The surface this nanobody covers is mostly helical: an exposed phenylalanine, a nearby lysine and a mix of greasy and polar neighbors, with acidic loop residues off to the side. It belongs to the 50S ribosomal protein L7ae from Acidaminobacter. Every structure and every effect on binding here comes from a prediction model, not from a laboratory test.

The target sequence: MNNAFLTLLGFAQKAGKLVAGEDTVHIALKKRKVKLLIVAGDASDNTKDRANQWKASFNVELLDVLDKDTLSQAIGKSNRALIGVVDQGFATQMLKLNRAPETSESEDALVSESPLDADSMEKTGE

The starting nanobody: EVQLVESGGGLVQAGGSLRLSCVASGITSSSFNMAWYRQPPGNERDWVATIFRGLIIYADSVKGRFTVSRDNAKNTLYLQMNSLEPEDTATYYCWDLKRKIWGQGTLVTVSS

The predicted pose of the binder on its target:
């Protein structure tokens, strides 16, 4: 996982939009506040099993990334294997970064808007 | 030395608009990764919006009314505030996560 994801995680923490630790995350899940669940890649099997169970029962996205030390340091905590993101905006952007990291912000080509349709694949017959 | 200076605050009637600026000195413009916060009188600072690598994320309380933009040539981050209400009265700050610095703030007062 690259520097951009960790930077965004830091912004979410500063915005007050993260909960960390198994019990705190579970409480936030029950209140339907969690929009994205993050589990450290080196978390125990019990913790990973719990995260996967919560993904299923609360219907939330789950990222299994990085390690406890890296995640904890990014949010100014220690020994945190499980983080809940409680803001849809931050969650959406974190998922995008995990899928396509390092997209340059100078890339003004809003690629999402044009490439395809512009083209060709029209069945012109019509 | 890196500094953040907010400006553009003032008194405005409810329903009005105001545009705040945050000028970053000592920083190259290629990477404006910053946030806007506000501190209502007697309260804690509340997150307003984050700009990160061209992506912008807003707090629910301001979404649709506030717009963040930037001018890389001027090293300036903007906050356009529309449909202002008395609850928007606060000192507004910009914040740089990487350097962990705040600006001095600019006061916005929205009168009824």
């Amino acid at each position: 996982m690259n520097n951009a994801f960790l930077t965004l995680l830091g912004f979410a923490q500063k915005a007050g939009k993260l909960v960390a630790g198994e019990d705190t995350v579970h409480i936030a899940l029950k209140k339907r506040k969690v929009k994205l669940l993050i589990v450290a890649g080196d978390a125990s099997d019990n913790t990973k099993d719990r995260a996967n169970q919560w993904k299923a029962s609360f219907n939330v996205e789950l990222l299994d990334v990085l390690d406890k030390d890296t995640l904890s340091q990014a949010i100014g905590k220690s020994n945190r294997a499980l983080i809940g993101v409680v803001d849809q905006g931050f969650a959406t952007q974190m998922l995008k970064l995990n899928r396509a990291p390092e997209t340059s912000e100078s890339e003004d080509a809003l690629v999402s808007e044009s490439p395809l349709d512009a083209d060709s694949m029209e069945k012109t017959g019509e | 030395e890196v500094q953040l200076v907010e400006s553009g605050g003032g008194l405005v009637q409810a329903g009005g608009s105001l545009r705040l600026s945050c000028v970053a000195s000592g920083i190259t413009s290629s990477s404006f990764n910053m946030a806007w916060y506000r501190q209502p009188p007697g309260n804690e600072r509340d997150w307003v919006a984050t700009i990160f690598r061209g992506l912008i994320i807003y707090a629910d309380s301001v979404k649709g009314r506030f717009t963040v933009s930037r001018d890389n040539a001027k090293n300036t981050l903007y906050l356009q505030m529309n449909s202002l209400e008395p609850e928007d009265t606060a000192t507004y700050y910009c914040w740089d996560l990487k350097r962990k610095i705040w600006g001095q703030g600019t006061l916005v007062t929205v009168s009824s």

Numbering runs straight along each chain, with no antibody scheme. At the outset, the binder's Asn33, Ala35, Thr50, Phe52, Trp95 and Leu97 surround the target's Phe11. Its Tyr37, Trp95 and Trp102 meet the target's Lys14, while its Trp47, Leu55 and Ile57 cover the patch around Phe90 and Gln93. Each candidate is compared with the parent sequence, the best design so far. Mutations are always in the binder, and the residues they contact are the target's.

Scored against the target, Gly54 to Arg with Trp95 to Tyr shows a loss in predicted affinity. Gly54 in CDR2 has no steady partner, while Trp95 in CDR3 rests against Phe11 and Lys14. The candidate has no reliable pose to inspect. A smaller ring may cover those two residues less well, but either mutation could be responsible.

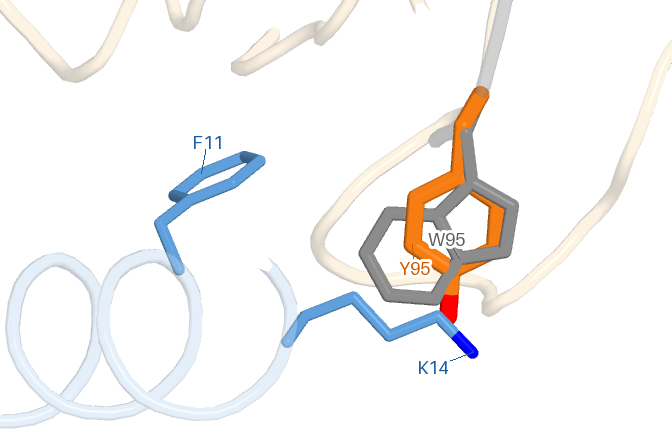
Trp95 to Tyr beside the target's Phe11 and Lys14, with the old side chain gray, the new one orange and target residues blue. Dashes in these pictures mark polar contacts in a single prediction; the description keeps to bonds found in a majority of the models.

With Gly54 to Asp and Lys100 to Asp, predicted binding improves greatly. Neither position has a steady contact beforehand. In the shifted pose, Asp54 just grazes Ala109 and Leu110, and Asp100 in CDR3 forms a salt bridge with Lys14. Turning a positive charge negative beside a target lysine is a plausible source of the gain, though the mutations arrive together. The binder's Asp60 also ends up near the like-charged Asp87. Both mutations enter the parent sequence.

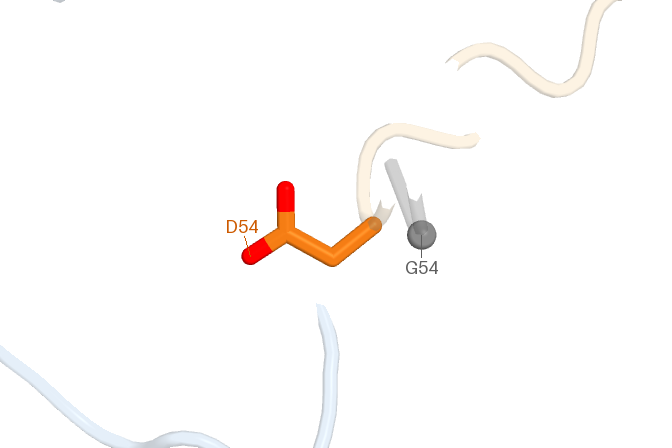
Gly54 to Asp, with no target residue close enough to draw.

For Ser30 to Asn, predicted affinity is essentially unaltered. The pose shifts, but neither small polar side chain at this CDR1 position holds on to the target. The parent sequence keeps serine.

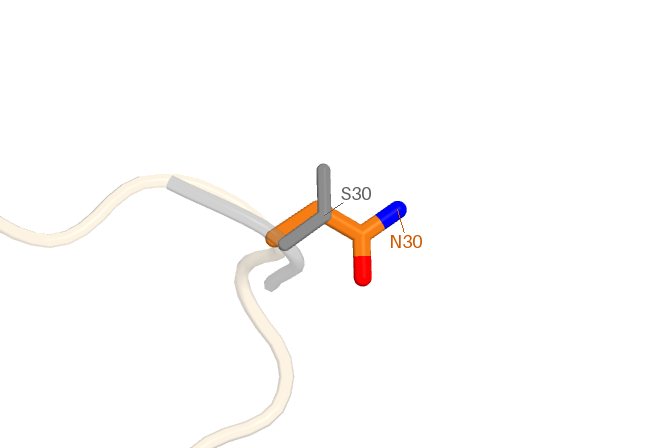
Ser30 to Asn, with no target residue within drawing range.

Asn33 to Ala with Leu55 to Gly brings a steep predicted decline from the parent sequence. Asn33 in CDR1 lies against Phe11, and Leu55 in CDR2 against Gln93. The candidate cannot be placed with confidence. Trimming both side chains probably removes packing from two parts of the site, and their shares can't be separated.

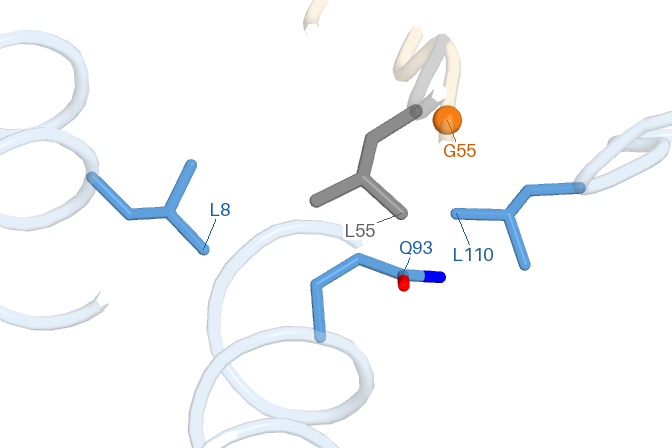
Leu55 to Gly near the target's Leu8, Gln93 and Leu110.

Change Leu55 to Phe and the nanobody is expected to bind much like the parent sequence. The ring keeps the Gln93 contact and also reaches Leu8 as the pose adjusts. There seems to be room for a bigger hydrophobic group, but no reward for it, so leucine stays.

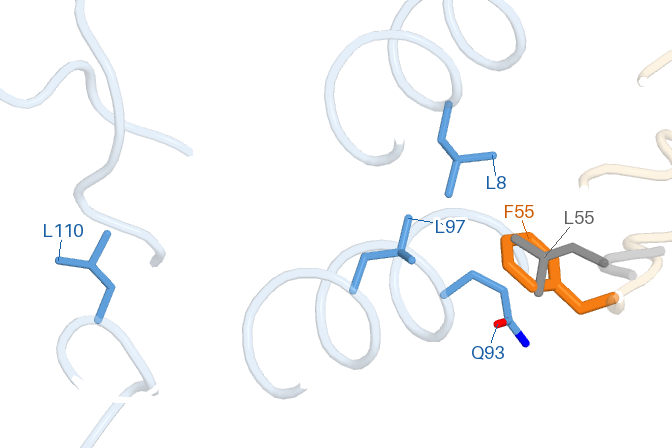
Leu55 to Phe among the target's Leu8, Gln93, Leu97 and Leu110.

Asp100 to Tyr registers a large loss in computed affinity. The salt bridge with Lys14 disappears, tyrosine finds no lasting partner, and the binder adopts a different pose. This single mutation supports the idea that the negative charge helps hold the nanobody in place.

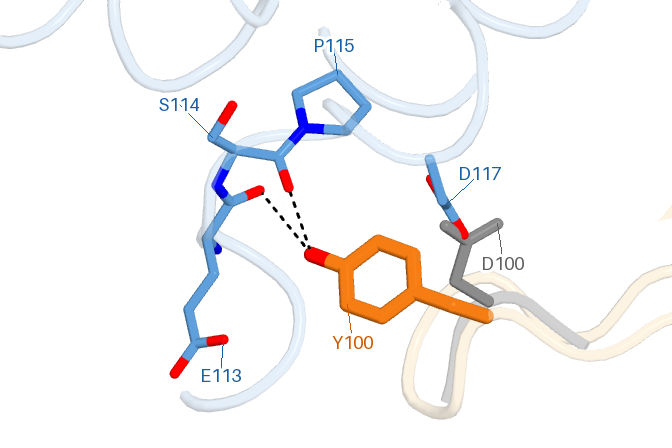
Asp100 to Tyr with the target's Glu113, Ser114, Pro115 and Asp117.

With Ala35 to Thr and Ile56 to Pro, modelled binding suffers badly. Thr35 in CDR1 touches Phe11 just as alanine does, while Pro56 in CDR2 gives up a faint contact with Leu110. The pose shifts and the binder's Asp100 loses its bridge to Lys14. Threonine may crowd Phe11, or proline, which restricts the backbone and lacks an amide hydrogen, may distort CDR2.

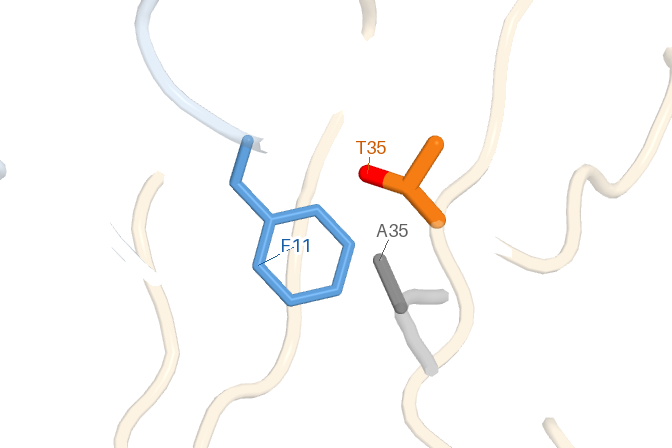
Ala35 to Thr next to the target's Phe11.

For Leu97 to Lys, predicted affinity is improved. In the parent sequence this CDR3 leucine touches Thr7 and Phe11, and lysine touches both plus Gly10. Its long hydrocarbon stem can plausibly lie along the helix while the charged tip stays in water. The shifted pose also gives the binder's Arg53 a salt bridge with Glu105, which may contribute. Lys97 is carried forward.

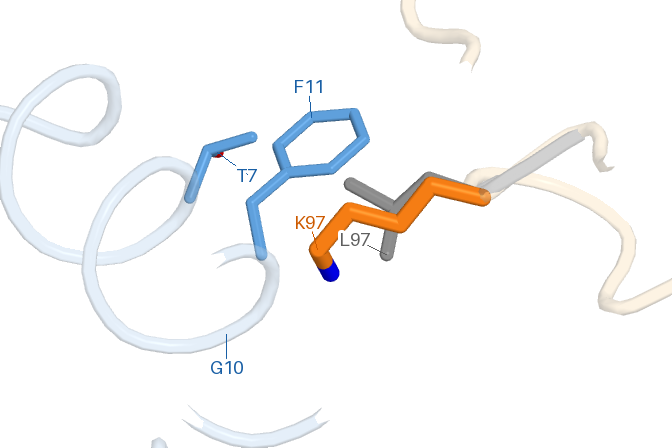
Leu97 to Lys alongside the target's Thr7, Gly10 and Phe11.

Ile57 to Thr with Trp95 to Glu marks a decline in predicted binding. Ile57 in CDR2 normally covers Gly89, Phe90 and Gln93, and Trp95 covers Phe11 and Lys14. The candidate docks differently: Thr57 hydrogen-bonds to Asp67 and leans on Thr70, while Glu95 has no steady partner. Making two hydrophobic side chains polar appears to cost the original fit, and the new hydrogen bond does not make up for it.

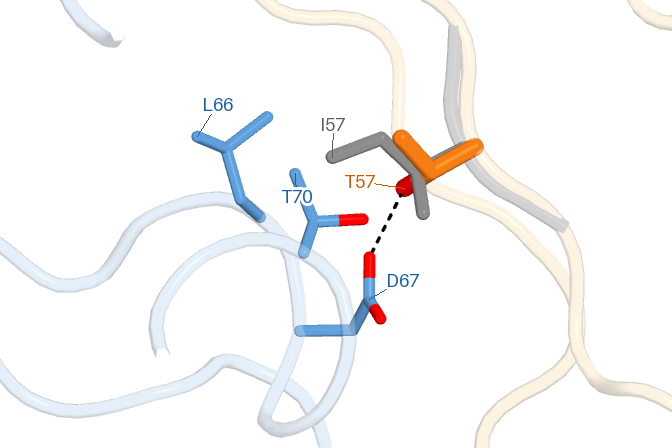
Ile57 to Thr with the target's Leu66, Asp67 and Thr70.

Change Ser29 to Tyr and expected binding stays about level with the parent sequence. Serine at this CDR1 position has no steady contact, and tyrosine only brushes Asp108. As the pose moves, the binder's Gly26 makes a backbone hydrogen bond with Val111 and its Ile27 settles against Asp108 and Leu110, but Asp100 lets go of Lys14. These changes may cancel out, and serine stays.

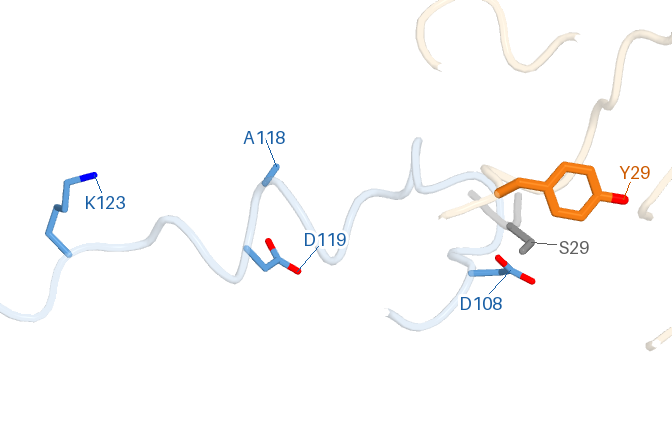
Ser29 to Tyr with the target's Asp108, Ala118, Asp119 and Lys123.

Against this target, Ile57 to Tyr shows a large loss in predicted affinity. Isoleucine sits on Gly89, Phe90 and Gln93, whereas the tyrosine candidate yields no trustworthy pose. A glycine in a helix lets a partner approach closely, and the long aromatic side chain may be too bulky for that fit.

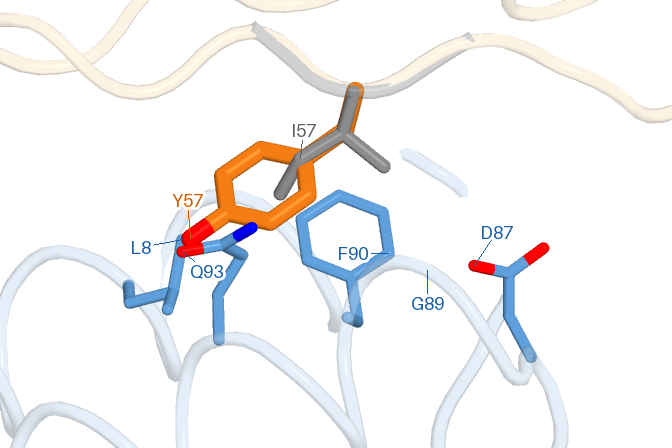
Ile57 to Tyr near the target's Leu8, Asp87, Gly89, Phe90 and Gln93.

With Ser29 to Ile, computed binding suffers. Neither residue steadily touches the target, so local contacts don't explain the result. The shifted pose does separate the binder's Ala35 from Phe11 and its Arg53 from Glu105, suggesting an indirect effect.

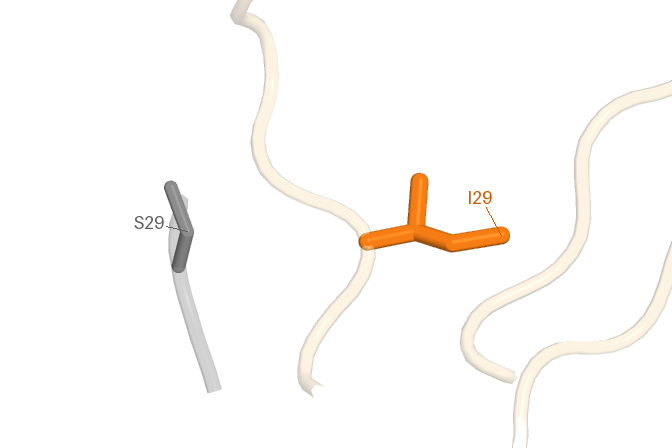
Ser29 to Ile, with no target residue near enough to show.

For Arg53 to Ser with Lys97 to Leu, predicted affinity is severely compromised. Arg53 in CDR2 forms a salt bridge with Glu105 and hydrogen-bonds to the backbone of Ser104, and the short serine does neither. Leu97 keeps Thr7 and Phe11 but misses Gly10. Since this undoes an earlier gain, the drop can't be assigned to the arginine alone.

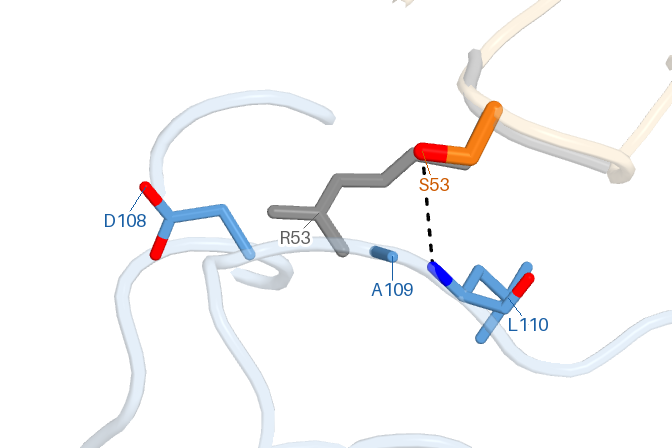
Arg53 to Ser with the target's Asp108, Ala109 and Leu110.

Thr28 to Asp makes no real departure from the parent sequence in modelled binding. The pose shifts, but this CDR1 position has no steady contact either way, so the added charge has nothing to pair with. Threonine is retained.

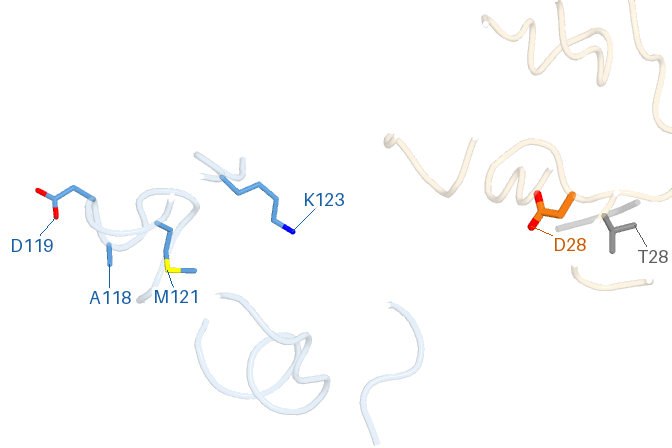
Thr28 to Asp with the target's Ala118, Asp119, Met121 and Lys123.

Change Trp95 to Gln and the nanobody is predicted to be a far weaker binder. The indole's contacts with Phe11 and Lys14 give way to a complex with no dependable pose. Here position 95 changes alone. A broad ring suits both an aromatic neighbor and a lysine's stem, which could explain why all three candidates with something smaller here fare worse.

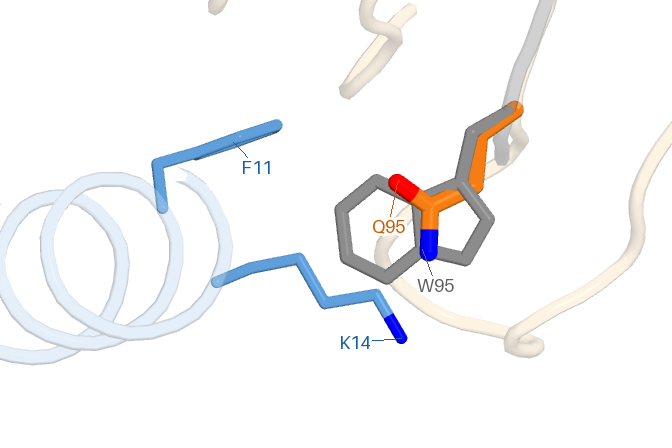
Trp95 to Gln beside the target's Phe11 and Lys14.

Thr50 to Ser comes out with a loss in computed affinity. Serine at this CDR2 position still touches Phe11, but the pose shifts, the binder's Ala35 leaves Phe11, and its Arg53 loses the bridge to Glu105. Threonine's extra methyl group may help keep the pocket around the ring snug.

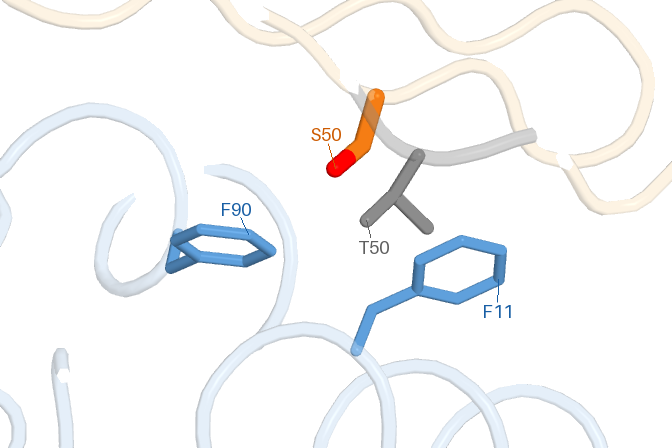
Thr50 to Ser near the target's Phe11 and Phe90.

With Phe52 to Val and Leu55 to Ile, predicted binding improves. Both lie in CDR2. Val52 keeps Thr7 and Phe11 while trading Ala4 for Leu8, and Ile55 keeps Gln93 and adds the target's Leu97. Compact branched side chains may nestle better against these helices, though neither mutation is tested alone. The gain comes even though the shifted pose breaks the salt bridge between the binder's Arg53 and Glu105. Both mutations join the parent sequence.

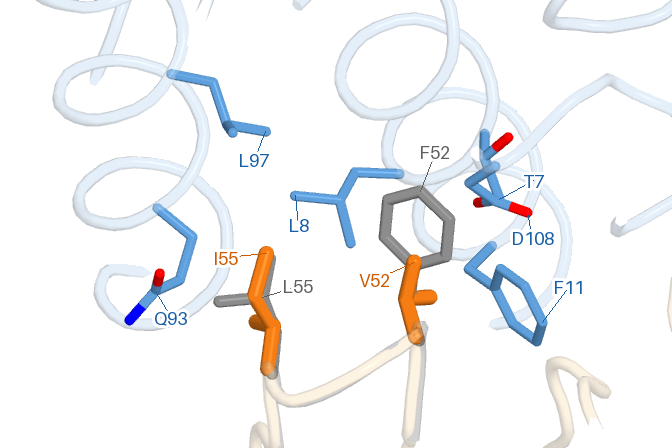
Phe52 to Val and Leu55 to Ile with the target's Thr7, Leu8, Phe11, Gln93, Leu97 and Asp108.

For Lys97 to Thr, predicted affinity is compromised. Lysine now spans Gly10 and Phe11, whereas threonine, in a shifted pose, reaches only Phe11. As with leucine, the shorter side chain seems to cover less of the helix, so lysine stays.

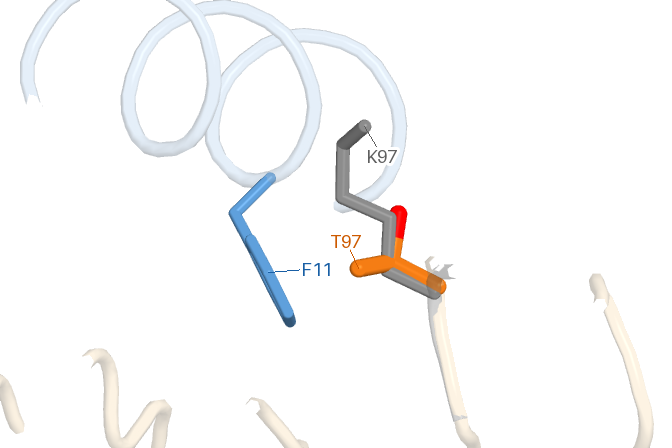
Lys97 to Thr next to the target's Phe11.

The best design overall carries Phe52 to Val, Gly54 to Asp, Leu55 to Ile, Leu97 to Lys and Lys100 to Asp. It is predicted to bind far better than the starting nanobody, with a confidently modelled interface.

Its sequence: EVQLVESGGGLVQAGGSLRLSCVASGITSSSFNMAWYRQPPGNERDWVATIVRDIIIYADSVKGRFTVSRDNAKNTLYLQMNSLEPEDTATYYCWDKKRDIWGQGTLVTVSS

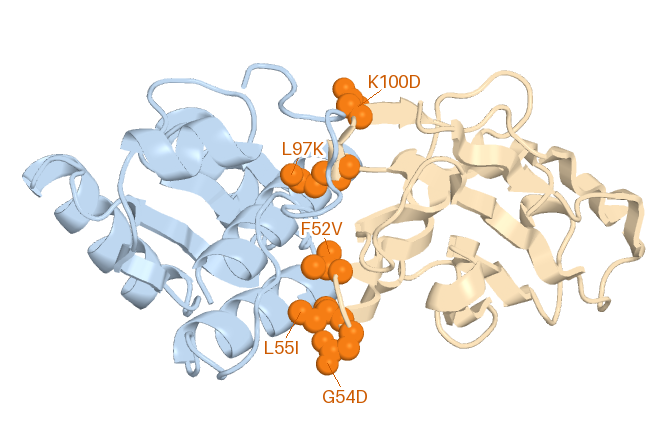
The final complex, with the target pale blue, the binder pale orange and the side chains that differ from the start as orange spheres.

The predictions favor a close-fitting pocket around the target's Phe11, built from the binder's Asn33, Ala35, Thr50 and Val52, a broad tryptophan at 95 and a long lysine at 97. The target's Lys14 is best met by an aspartate at 100, with Trp95 and Trp102 packed against it and Tyr37 bonding to its backbone. Across the target's Gly89, Phe90, Gln93 and Leu97, the models favor branched hydrophobic side chains at binder positions 55 and 57, beside the framework's Trp47.

Arg53 is worth keeping near the acidic loop, although its partner varies and the best design does without its salt bridge. The predictions argue against shrinking Trp95, Thr50 or Lys97, putting tyrosine at 57 or 100, and, with less certainty, placing proline at 56. Binder positions 28 to 30 offer no predicted gain among the mutations tried.